Interviewer: How does a binder cover a patch of leucines and phenylalanines while satisfying the glutamates and lysines around it? That is the problem on this target, an ArsR family transcriptional regulator from Sebaldella, or possibly one domain of it.

The target sequence: MISKILKCIAQEDVLRILNLINCKKTISEDELNEVLNMPSFEIHKHIKELINLEVIIDREIDRKEVYFFNSAFVKKFKFFEVLMNELENENLYVLDMRNLRK

The starting minibinder, of 89 residues: DEEVKEEAEEFMEAFKEAMEDYKRILKRRSGGRSEKEIEDSLDRIREALAEEYVKELKEIEEEADEDGDEAEEAIAELMIEVAEELARR

Predicted complex (target, then binder):
Amino acid sequence: MISKILKCIAQEDVLRILNLINCKKTISEDELNEVLNMPSFEIHKHIKELINLEVIIDREIDRKEVYFFNSAFVKKFKFFEVLMNELENENLYVLDMRNLRK
Amino acid sequence: DEEVKEEAEEFMEAFKEAMEDYKRILKRRSGGRSEKEIEDSLDRIREALAEEYVKELKEIEEEADEDGDEAEEAIAELMIEVAEELARR
């Protein structure tokens, strides 16, 4: 189980998505498309992977898809918080954060 | 047992690839952190991942013990020692 999770979250594009969720707490698909400058089909693929691994939860709020961390996952896998904290403020993440604030 | 061996091999492969990727990501920060800070960050990530794997292996060991599967229990105990060594580097 942990091996599959690790393979998924080792991918830089996935980590960019996770960082935005970590900063914003909930994020819409539209926000991800605007900030990441990544093809929509790749964002969707990574989101499906994360949902399948139970890292994040998707909800429909006001006819928009929003994503946030699965609290059960975060409670079970303590390493995840360490990973998010250590990778915070990378140059790539800083650029994504500036785009998010625009 | 072969299942535990396969899971251990999968973890070690995923772990090696992940740490290489994290190192590459952290090194891209040319303006913000020294090499020592990068190494310290990687060490904290490595330790946390190895500790998480030790927890998973101990659950496997407990299940094997409850099921009376001595071979699987012995393999899990060995892999716990490997994972603990990995946590120390």
């Amino acid at each position: 189980m942990i091996s599959k999770i690790l393979k998924c979250i080792a991918q830089e594009d996935v980590l960019r998505i996770l960082n935005l969720i970590n900063c914003k707490k909930t994020i819409s698909e539209d926000e991800l498309n605007e900030v990441l400058n990544m093809p929509s089909f790749e964002i969707h693929k990574h989101i499906k992977e994360l949902i399948n691994l139970e890292v994040i939860i998707d909800r429909e709020i006001d006819r928009k898809e929003v994503y946030f961390f699965n609290s059960a996952f975060v409670k079970k896998f303590k390493f995840f918080e360490v990973l998010m904290n250590e990778l915070e403020n990378e140059n790539l993440y800083v650029l994504d954060m500036r785009n998010l604030r625009k | 047992d072969e299942e535990v061996k396969e899971e251990a091999e999968e973890f070690m492969e995923a772990f090696k690839e992940a740490m290489e990727d994290y190192k590459r990501i952290l090194k891209r920060r040319s303006g913000g952190r020294s090499e020592k800070e990068i190494e310290d960050s990687l060490d904290r990530i490595r330790e946390a991942l190895a500790e998480e794997y030790v927890k998973e292996l101990k659950e496997i060991e407990e299940e094997a013990d409850e099921d009376g599967d001595e071979a699987e229990e012995a393999i899990a105990e060995l892999m716990i020692e490997v994972a603990e060594e990995l946590a120390r580097r």

Designer: The binder meets that patch with its first two helices. All structures and binding changes here are computed, with no measurement to confirm them. Each step mutates the running best binder, and the residues named as contact partners belong to the target.

Interviewer: The first step is A18L with D21M. Ala18 rests on target Leu6, and Asp21 grazes Ala10. Does binding survive intact?

Designer: Yes, it is predicted to be about the same, so the starting design stays. Leu18 reaches Ile9 and Ala10, and Met21 spans Ala10 to Glu12 and Leu15. Binder Tyr22 loses Ala10, Leu15 and Leu83, so the added bulk may just trade contacts.

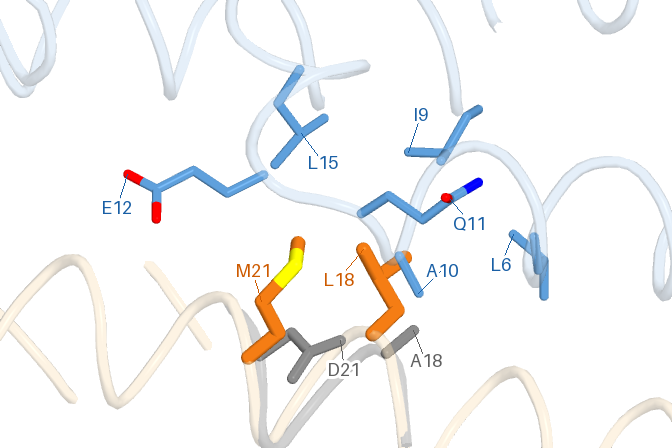
A18L and D21M, with old side chains gray, new ones orange, and target residues including Leu6, Ala10 and Leu15 blue. These views use one predicted model apiece and draw its polar contacts as dashes; the description keeps to bonds found in a majority of the models.

Interviewer: Leu26 touches target Leu87, while Arg33, in a loop, skims Glu86 and Glu88. After L26F and R33M, does the binder attach better?

Designer: Yes, it is predicted to attach better, and this becomes the running best. Phe26 spreads across Glu86, Leu87, Glu90 and Leu92, and Met33 lies against Glu90. The broader ring plausibly covers the leucines more fully, though either mutation could be responsible.

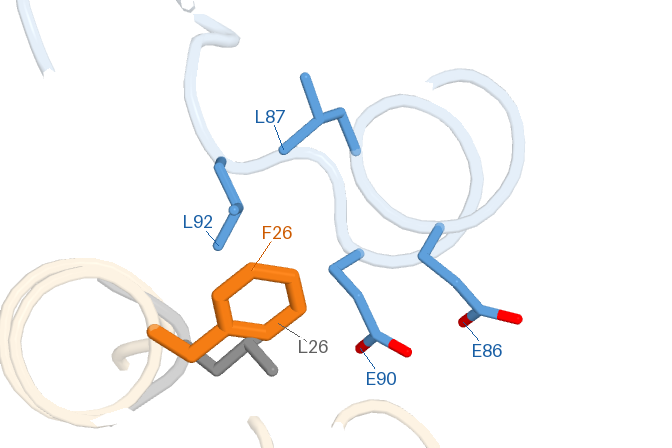
L26F beside target Glu86, Leu87, Glu90 and Leu92.

Interviewer: Leu49 sits on target Leu6 and Phe79. Glu52 contacts Ile2, Phe77 and Phe79 and hydrogen-bonds to the Lys78 backbone. Any binding benefit from L49A with E52D?

Designer: None, the pair is a predicted liability. Ala49 keeps its partners, probably covering them less well. Asp52 bonds to the backbones of Lys78 and Phe79 but leaves Ile2.

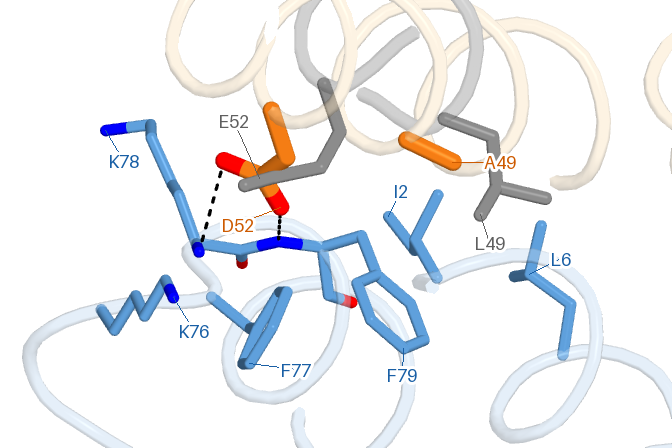
L49A and E52D near target Ile2, Leu6, Lys78 and Phe79.

Interviewer: Now L49A, over target Leu6 and Phe79, comes with L42V, where the leucine has no lasting contact. How is the thermodynamic favourability of binding affected?

Designer: It goes down in the prediction. Val42 gains no partner, and Ala49 keeps the same ones. As in the previous step, binder Tyr22 loses its hydrogen bond to target Ile9, suggesting that shrinking Leu49 disturbs the wider fit.

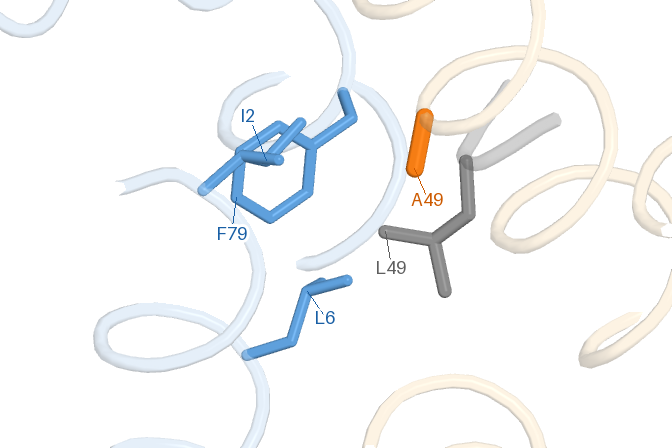
L49A with target Ile2, Leu6 and Phe79.

Interviewer: Ala14 lies against target Ser3, Leu6 and Lys7, and Glu52 against Ile2 and Phe77 to Phe79. Does binding survive A14E with E52D intact?

Designer: No, predicted binding weakens. Asp52 makes its backbone bonds again, but Glu14 only brushes Ser3. A long, charged side chain may fit poorly where the helices come close.

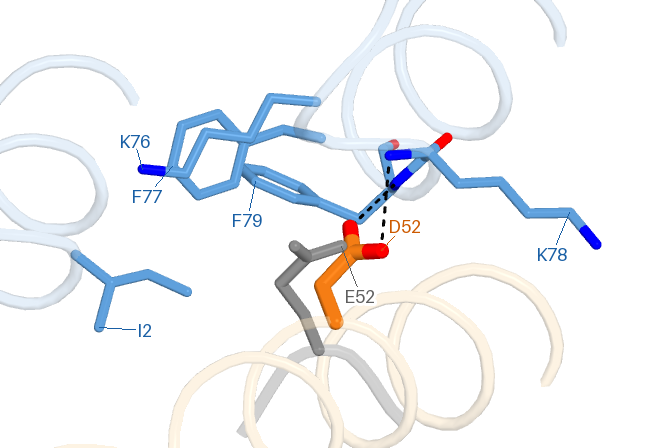
E52D near target Ile2 and Lys76 to Phe79.

Interviewer: Phe26 covers target Glu86, Leu87, Glu90 and Leu92, and Arg44 forms a salt bridge with Glu86. Does the binder attach better after F26L and R44Y?

Designer: No, it is predicted to attach far less well, and no reliable bound arrangement emerges. The starting design accommodates Leu26, so suspicion falls on Tyr44, which cannot replace arginine's positive charge.

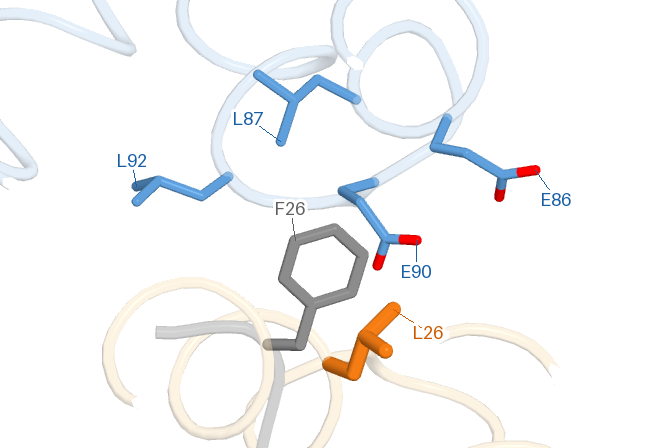
F26L among target Glu86, Leu87, Glu90 and Leu92.

Interviewer: Tyr22 hydrogen-bonds to the target's Ile9 backbone and touches Ala10, Leu15 and Leu83. Leu49 covers Leu6 and Phe79. Any benefit from Y22L with L49N?

Designer: None. The predicted liability is large, and the binder's placement becomes uncertain. Leucine lacks the bonding hydroxyl, and asparagine brings a polar amide to an oily patch, so both may hurt.

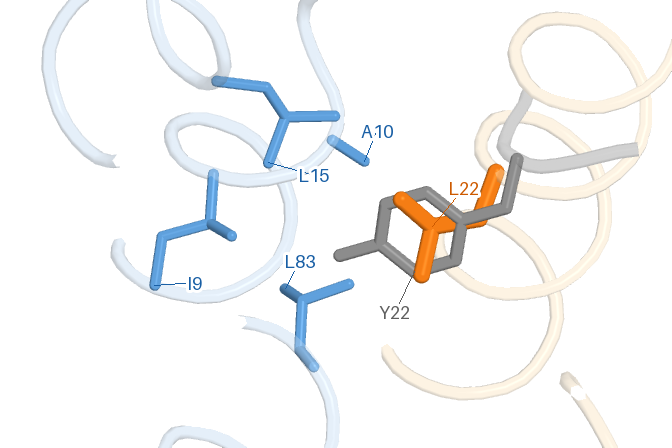
Y22L with target Ile9, Ala10, Leu15 and Leu83.

Interviewer: Arg29 pairs with target Glu12 and touches Tyr93, while Glu52 lies along Phe77 to Phe79. How do R29E and E52D affect the favourability of binding?

Designer: It is essentially unaffected in the model, so neither is kept. Glu29 touches Leu92 and Tyr93 but faces Glu12's like charge. Asp52's backbone bonds, or a new salt bridge from binder Glu10 to target Lys7, may compensate.

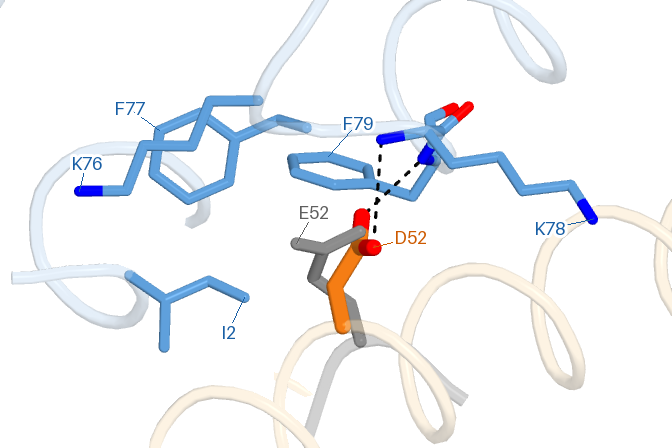
E52D beside target Phe77, Lys78 and Phe79.

Interviewer: Ile25 leans on target Glu12, and Ser41 hydrogen-bonds to Glu86. Does binding survive I25H with S41N?

Designer: No, it is predicted to weaken sharply. There is no dependable structure whose contacts could explain why. Both replacements change shape and hydrogen-bonding geometry, and their effects cannot be separated.

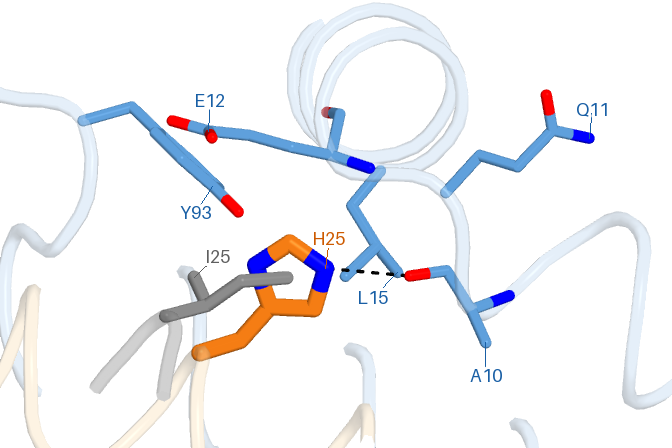
I25H near target Glu12, Leu15 and Tyr93.

Interviewer: Glu51 has no stable target partner, while Glu52 meets Ile2 and Phe77 to Phe79. After E51L and E52D, does the binder attach better?

Designer: Yes, modelled attachment improves, and both mutations join the running best. Asp52 lies along Phe77 to Phe79, bonding to the Lys78 and Phe79 backbones, a role that suits a short carboxylate. Leu51 makes no steady contact but might stabilize its helix. Earlier pairs containing E52D bring no gain, so aspartate alone cannot take the credit.

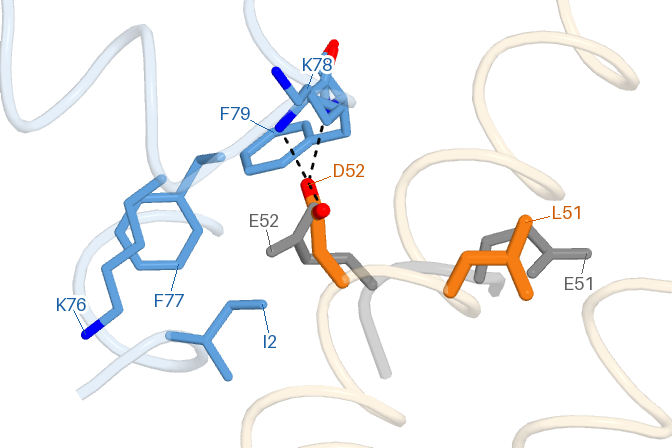
E51L and E52D with target Ile2 and Lys76 to Phe79.

Interviewer: Ala14 now touches target Ser3 and Lys7. Arg29 bridges to Glu12 and contacts Leu92 and Tyr93. Any benefit from A14E with R29A?

Designer: None, they are a computed liability. Glu14 gains a salt bridge to Lys7, while Ala29 retains only Leu92. The new charge pair apparently cannot repay the lost contacts or the cost of accommodating glutamate.

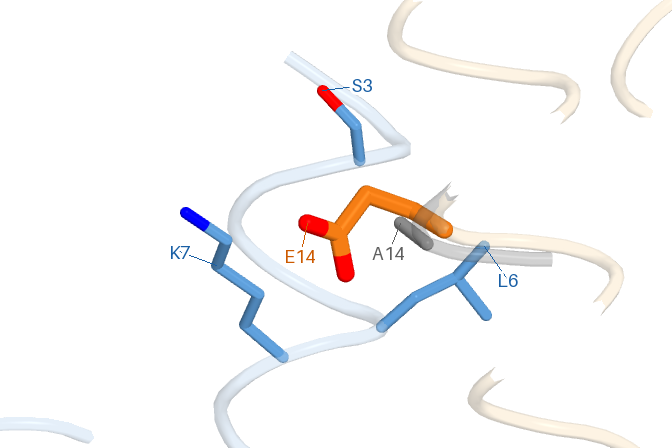
A14E beside target Ser3, Leu6 and Lys7.

Interviewer: Leu49 now contacts target Ile2, Leu6 and Phe79, while binder Leu86, in the third helix, has no regular partner. How do L49A and L86I affect favourability?

Designer: It drops steeply in the prediction. Ala49 keeps only Phe79, Ile86 stays off the target, and hydrogen bonds to target Ser3 and Ile9 disappear. Every pairing with L49A fares worse, which suggests this patch needs leucine's bulk.

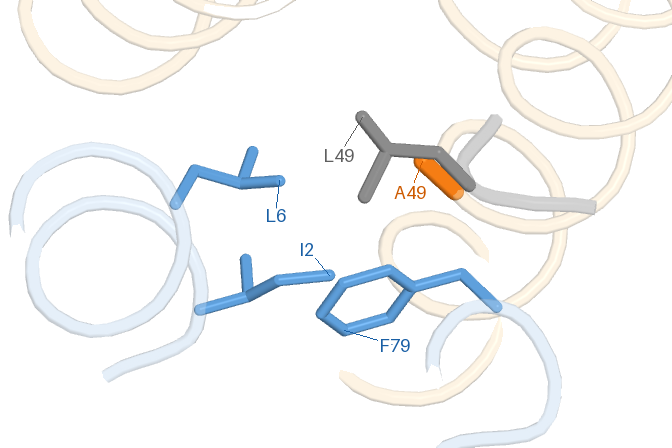
L49A facing target Ile2, Leu6 and Phe79.

Interviewer: Ile45 rests on target Leu83 and Glu86, and the binder's terminal Arg89 holds no steady contact. Does binding survive I45V with R89Q intact?

Designer: Yes, intact by prediction, though the running best stays put. Val45 keeps both partners and Gln89 finds none. A slightly smaller branched hydrophobe seems adequate here.

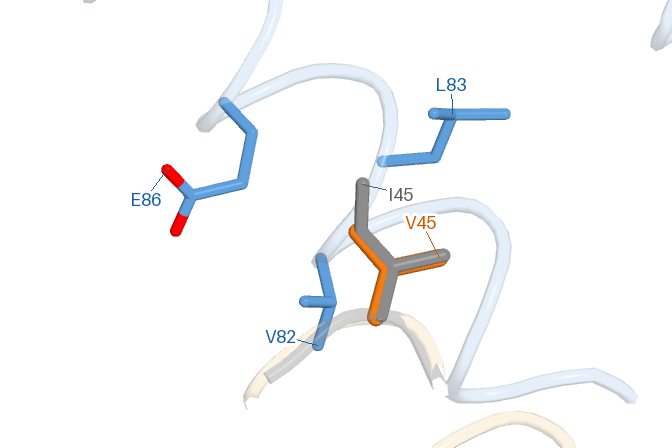
I45V with target Val82, Leu83 and Glu86.

Interviewer: Ala18 touches target Leu6. Tyr22 bonds to Ile9 and meets Ala10, Leu15 and Leu83. Does the binder attach better after A18T and Y22L?

Designer: No, it is expected to attach less well. Thr18 stays on Leu6, but Leu22 keeps only Ala10, and binder Phe11 loses target Ile2 and Ser3. Tyrosine's reach and hydroxyl are probably missed, although threonine may contribute.

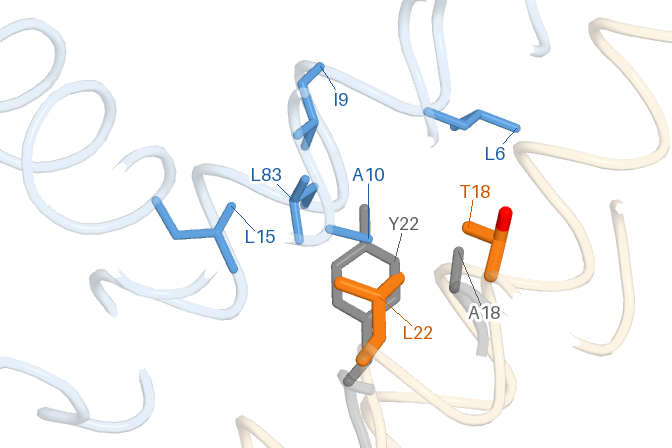
A18T and Y22L among target Leu6, Ile9, Ala10, Leu15 and Leu83.

Interviewer: Binder Met12 has no persistent target contact, and Ile45 meets Leu83 and Glu86. Any benefit from M12K with I45V?

Designer: None, this is a large predicted liability. Val45 keeps only Leu83, and binder Glu10 and Phe11 lose contacts near the target's N-terminus. Since I45V is tolerated alongside R89Q, Lys12 is the likelier cause. It gains no target partner, but its charge may disrupt the binder's own packing.

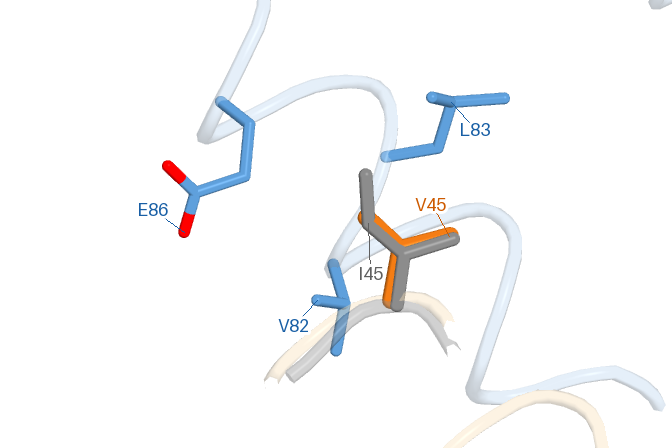
I45V beside target Val82, Leu83 and Glu86.

Interviewer: Ala18 sits on target Leu6, and Met33 on Glu90. What happens to the favourability of binding with A18I and M33K?

Designer: It goes down in the model. Both positions keep their partners, and Lys33 adds a hydrogen bond to the Asn89 backbone. Yet binder Phe11 again loses target Ile2 and Ser3. As with threonine, branching near the backbone at position 18 may shift the first helix.

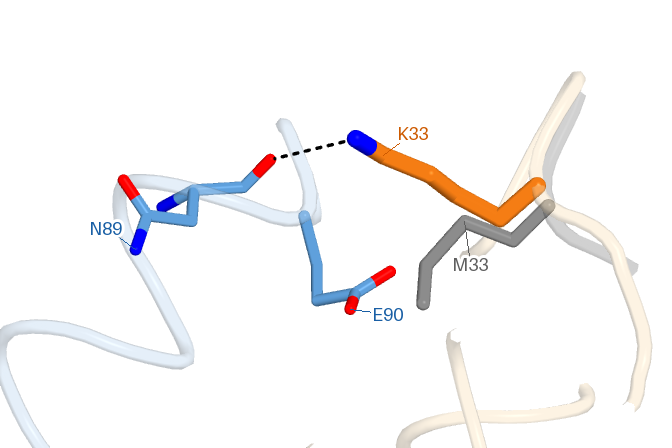
M33K with target Asn89 and Glu90.

Interviewer: Leu49 covers target Ile2, Leu6 and Phe79, and Asp52 bonds to the Lys78 and Phe79 backbones. Does binding survive L49M with D52N intact?

Designer: No, computed binding weakens. Asn52 adds a backbone bond to Lys76, but Met49 and binder Tyr53 both lose Ile2. The extra bond may not offset poorer packing or the missing charge.

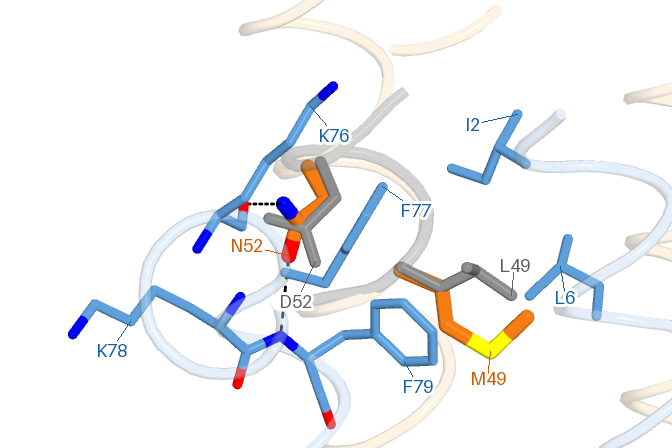
L49M and D52N near target Ile2, Leu6 and Lys76 to Phe79.

Interviewer: Ser41 hydrogen-bonds to target Glu86 and Glu90, while Lys55 just reaches Lys76 and Lys78. After S41R and K55E, does the binder attach better?

Designer: No, predicted attachment is poorer. Arg41 forms salt bridges with both glutamates, Glu55 has no lasting contact, and binder Phe26 loses target Leu92. The contacts do not clearly explain the decline.

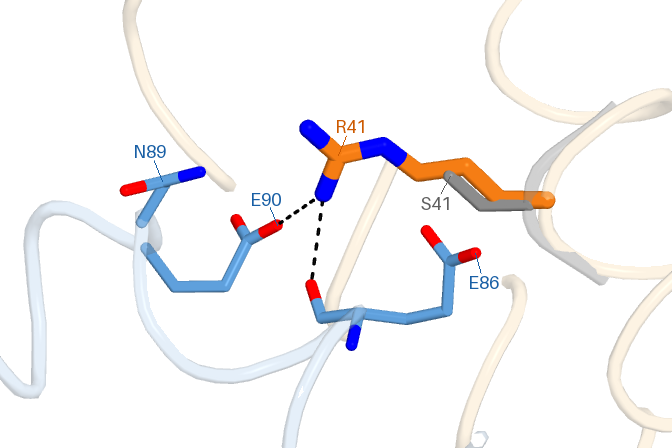
S41R near target Glu86, Asn89 and Glu90.

Interviewer: Ile45 lies on target Leu83 and Glu86, and Glu56 skims Met1, Ile2, Lys76 and Phe77. Any benefit from I45Q with E56D?

Designer: None. The pair is a severe liability in the prediction, leaving no trustworthy binding arrangement. A polar amide against Leu83 is a plausible cause, but Asp56 cannot be excluded.

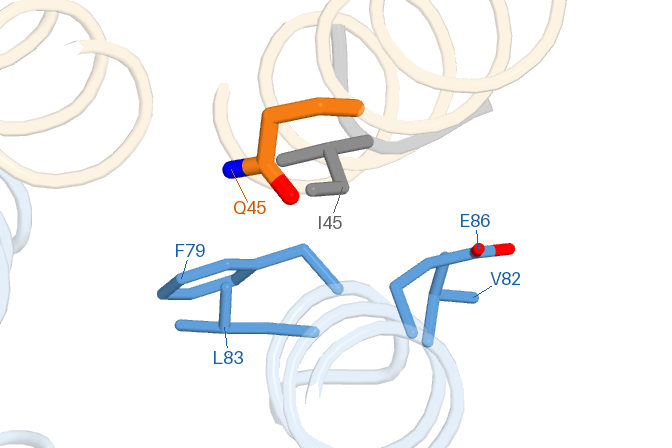
I45Q laid onto the earlier design's pose, with target Phe79, Val82, Leu83 and Glu86.

Interviewer: Which design is best overall?

Designer: The one carrying L26F, R33M, E51L and E52D. It is predicted to bind far better than the start, with a confidently modelled interface.

Its sequence: DEEVKEEAEEFMEAFKEAMEDYKRIFKRRSGGMSEKEIEDSLDRIREALALDYVKELKEIEEEADEDGDEAEEAIAELMIEVAEELARR

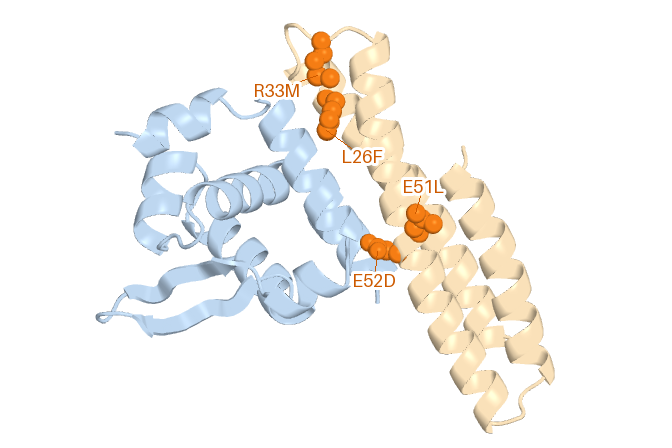
The final complex, with the target pale blue, the binder pale orange, and the side chains from L26F, R33M, E51L and E52D as orange spheres.

Interviewer: What does this target want from a binder?

Designer: The predictions favour a well-filled hydrophobic centre, though paired mutations make each assignment an inference. That means Leu49 over target Ile2, Leu6 and Phe79, and isoleucine or valine at binder position 45 against Leu83. On the first helix they favour aromatics: Phe11 on Ile2, Tyr22 bonding to the Ile9 backbone, and Phe26 across Leu87 and Leu92.

Around that centre, they favour Met33 against Glu90, Ser41 and Arg44 at Glu86, and Ile25 and Arg28 at Glu12. Asp52, accompanied by binder Leu51, engages the Lys78 and Phe79 backbones.

They argue against shrinking binder Leu49, putting polar groups on the hydrophobic patch, adding charge at binder positions 12 or 14, and placing threonine or isoleucine at 18. Extra salt bridges and hydrogen bonds offer no dependable predicted gain when packing is lost elsewhere.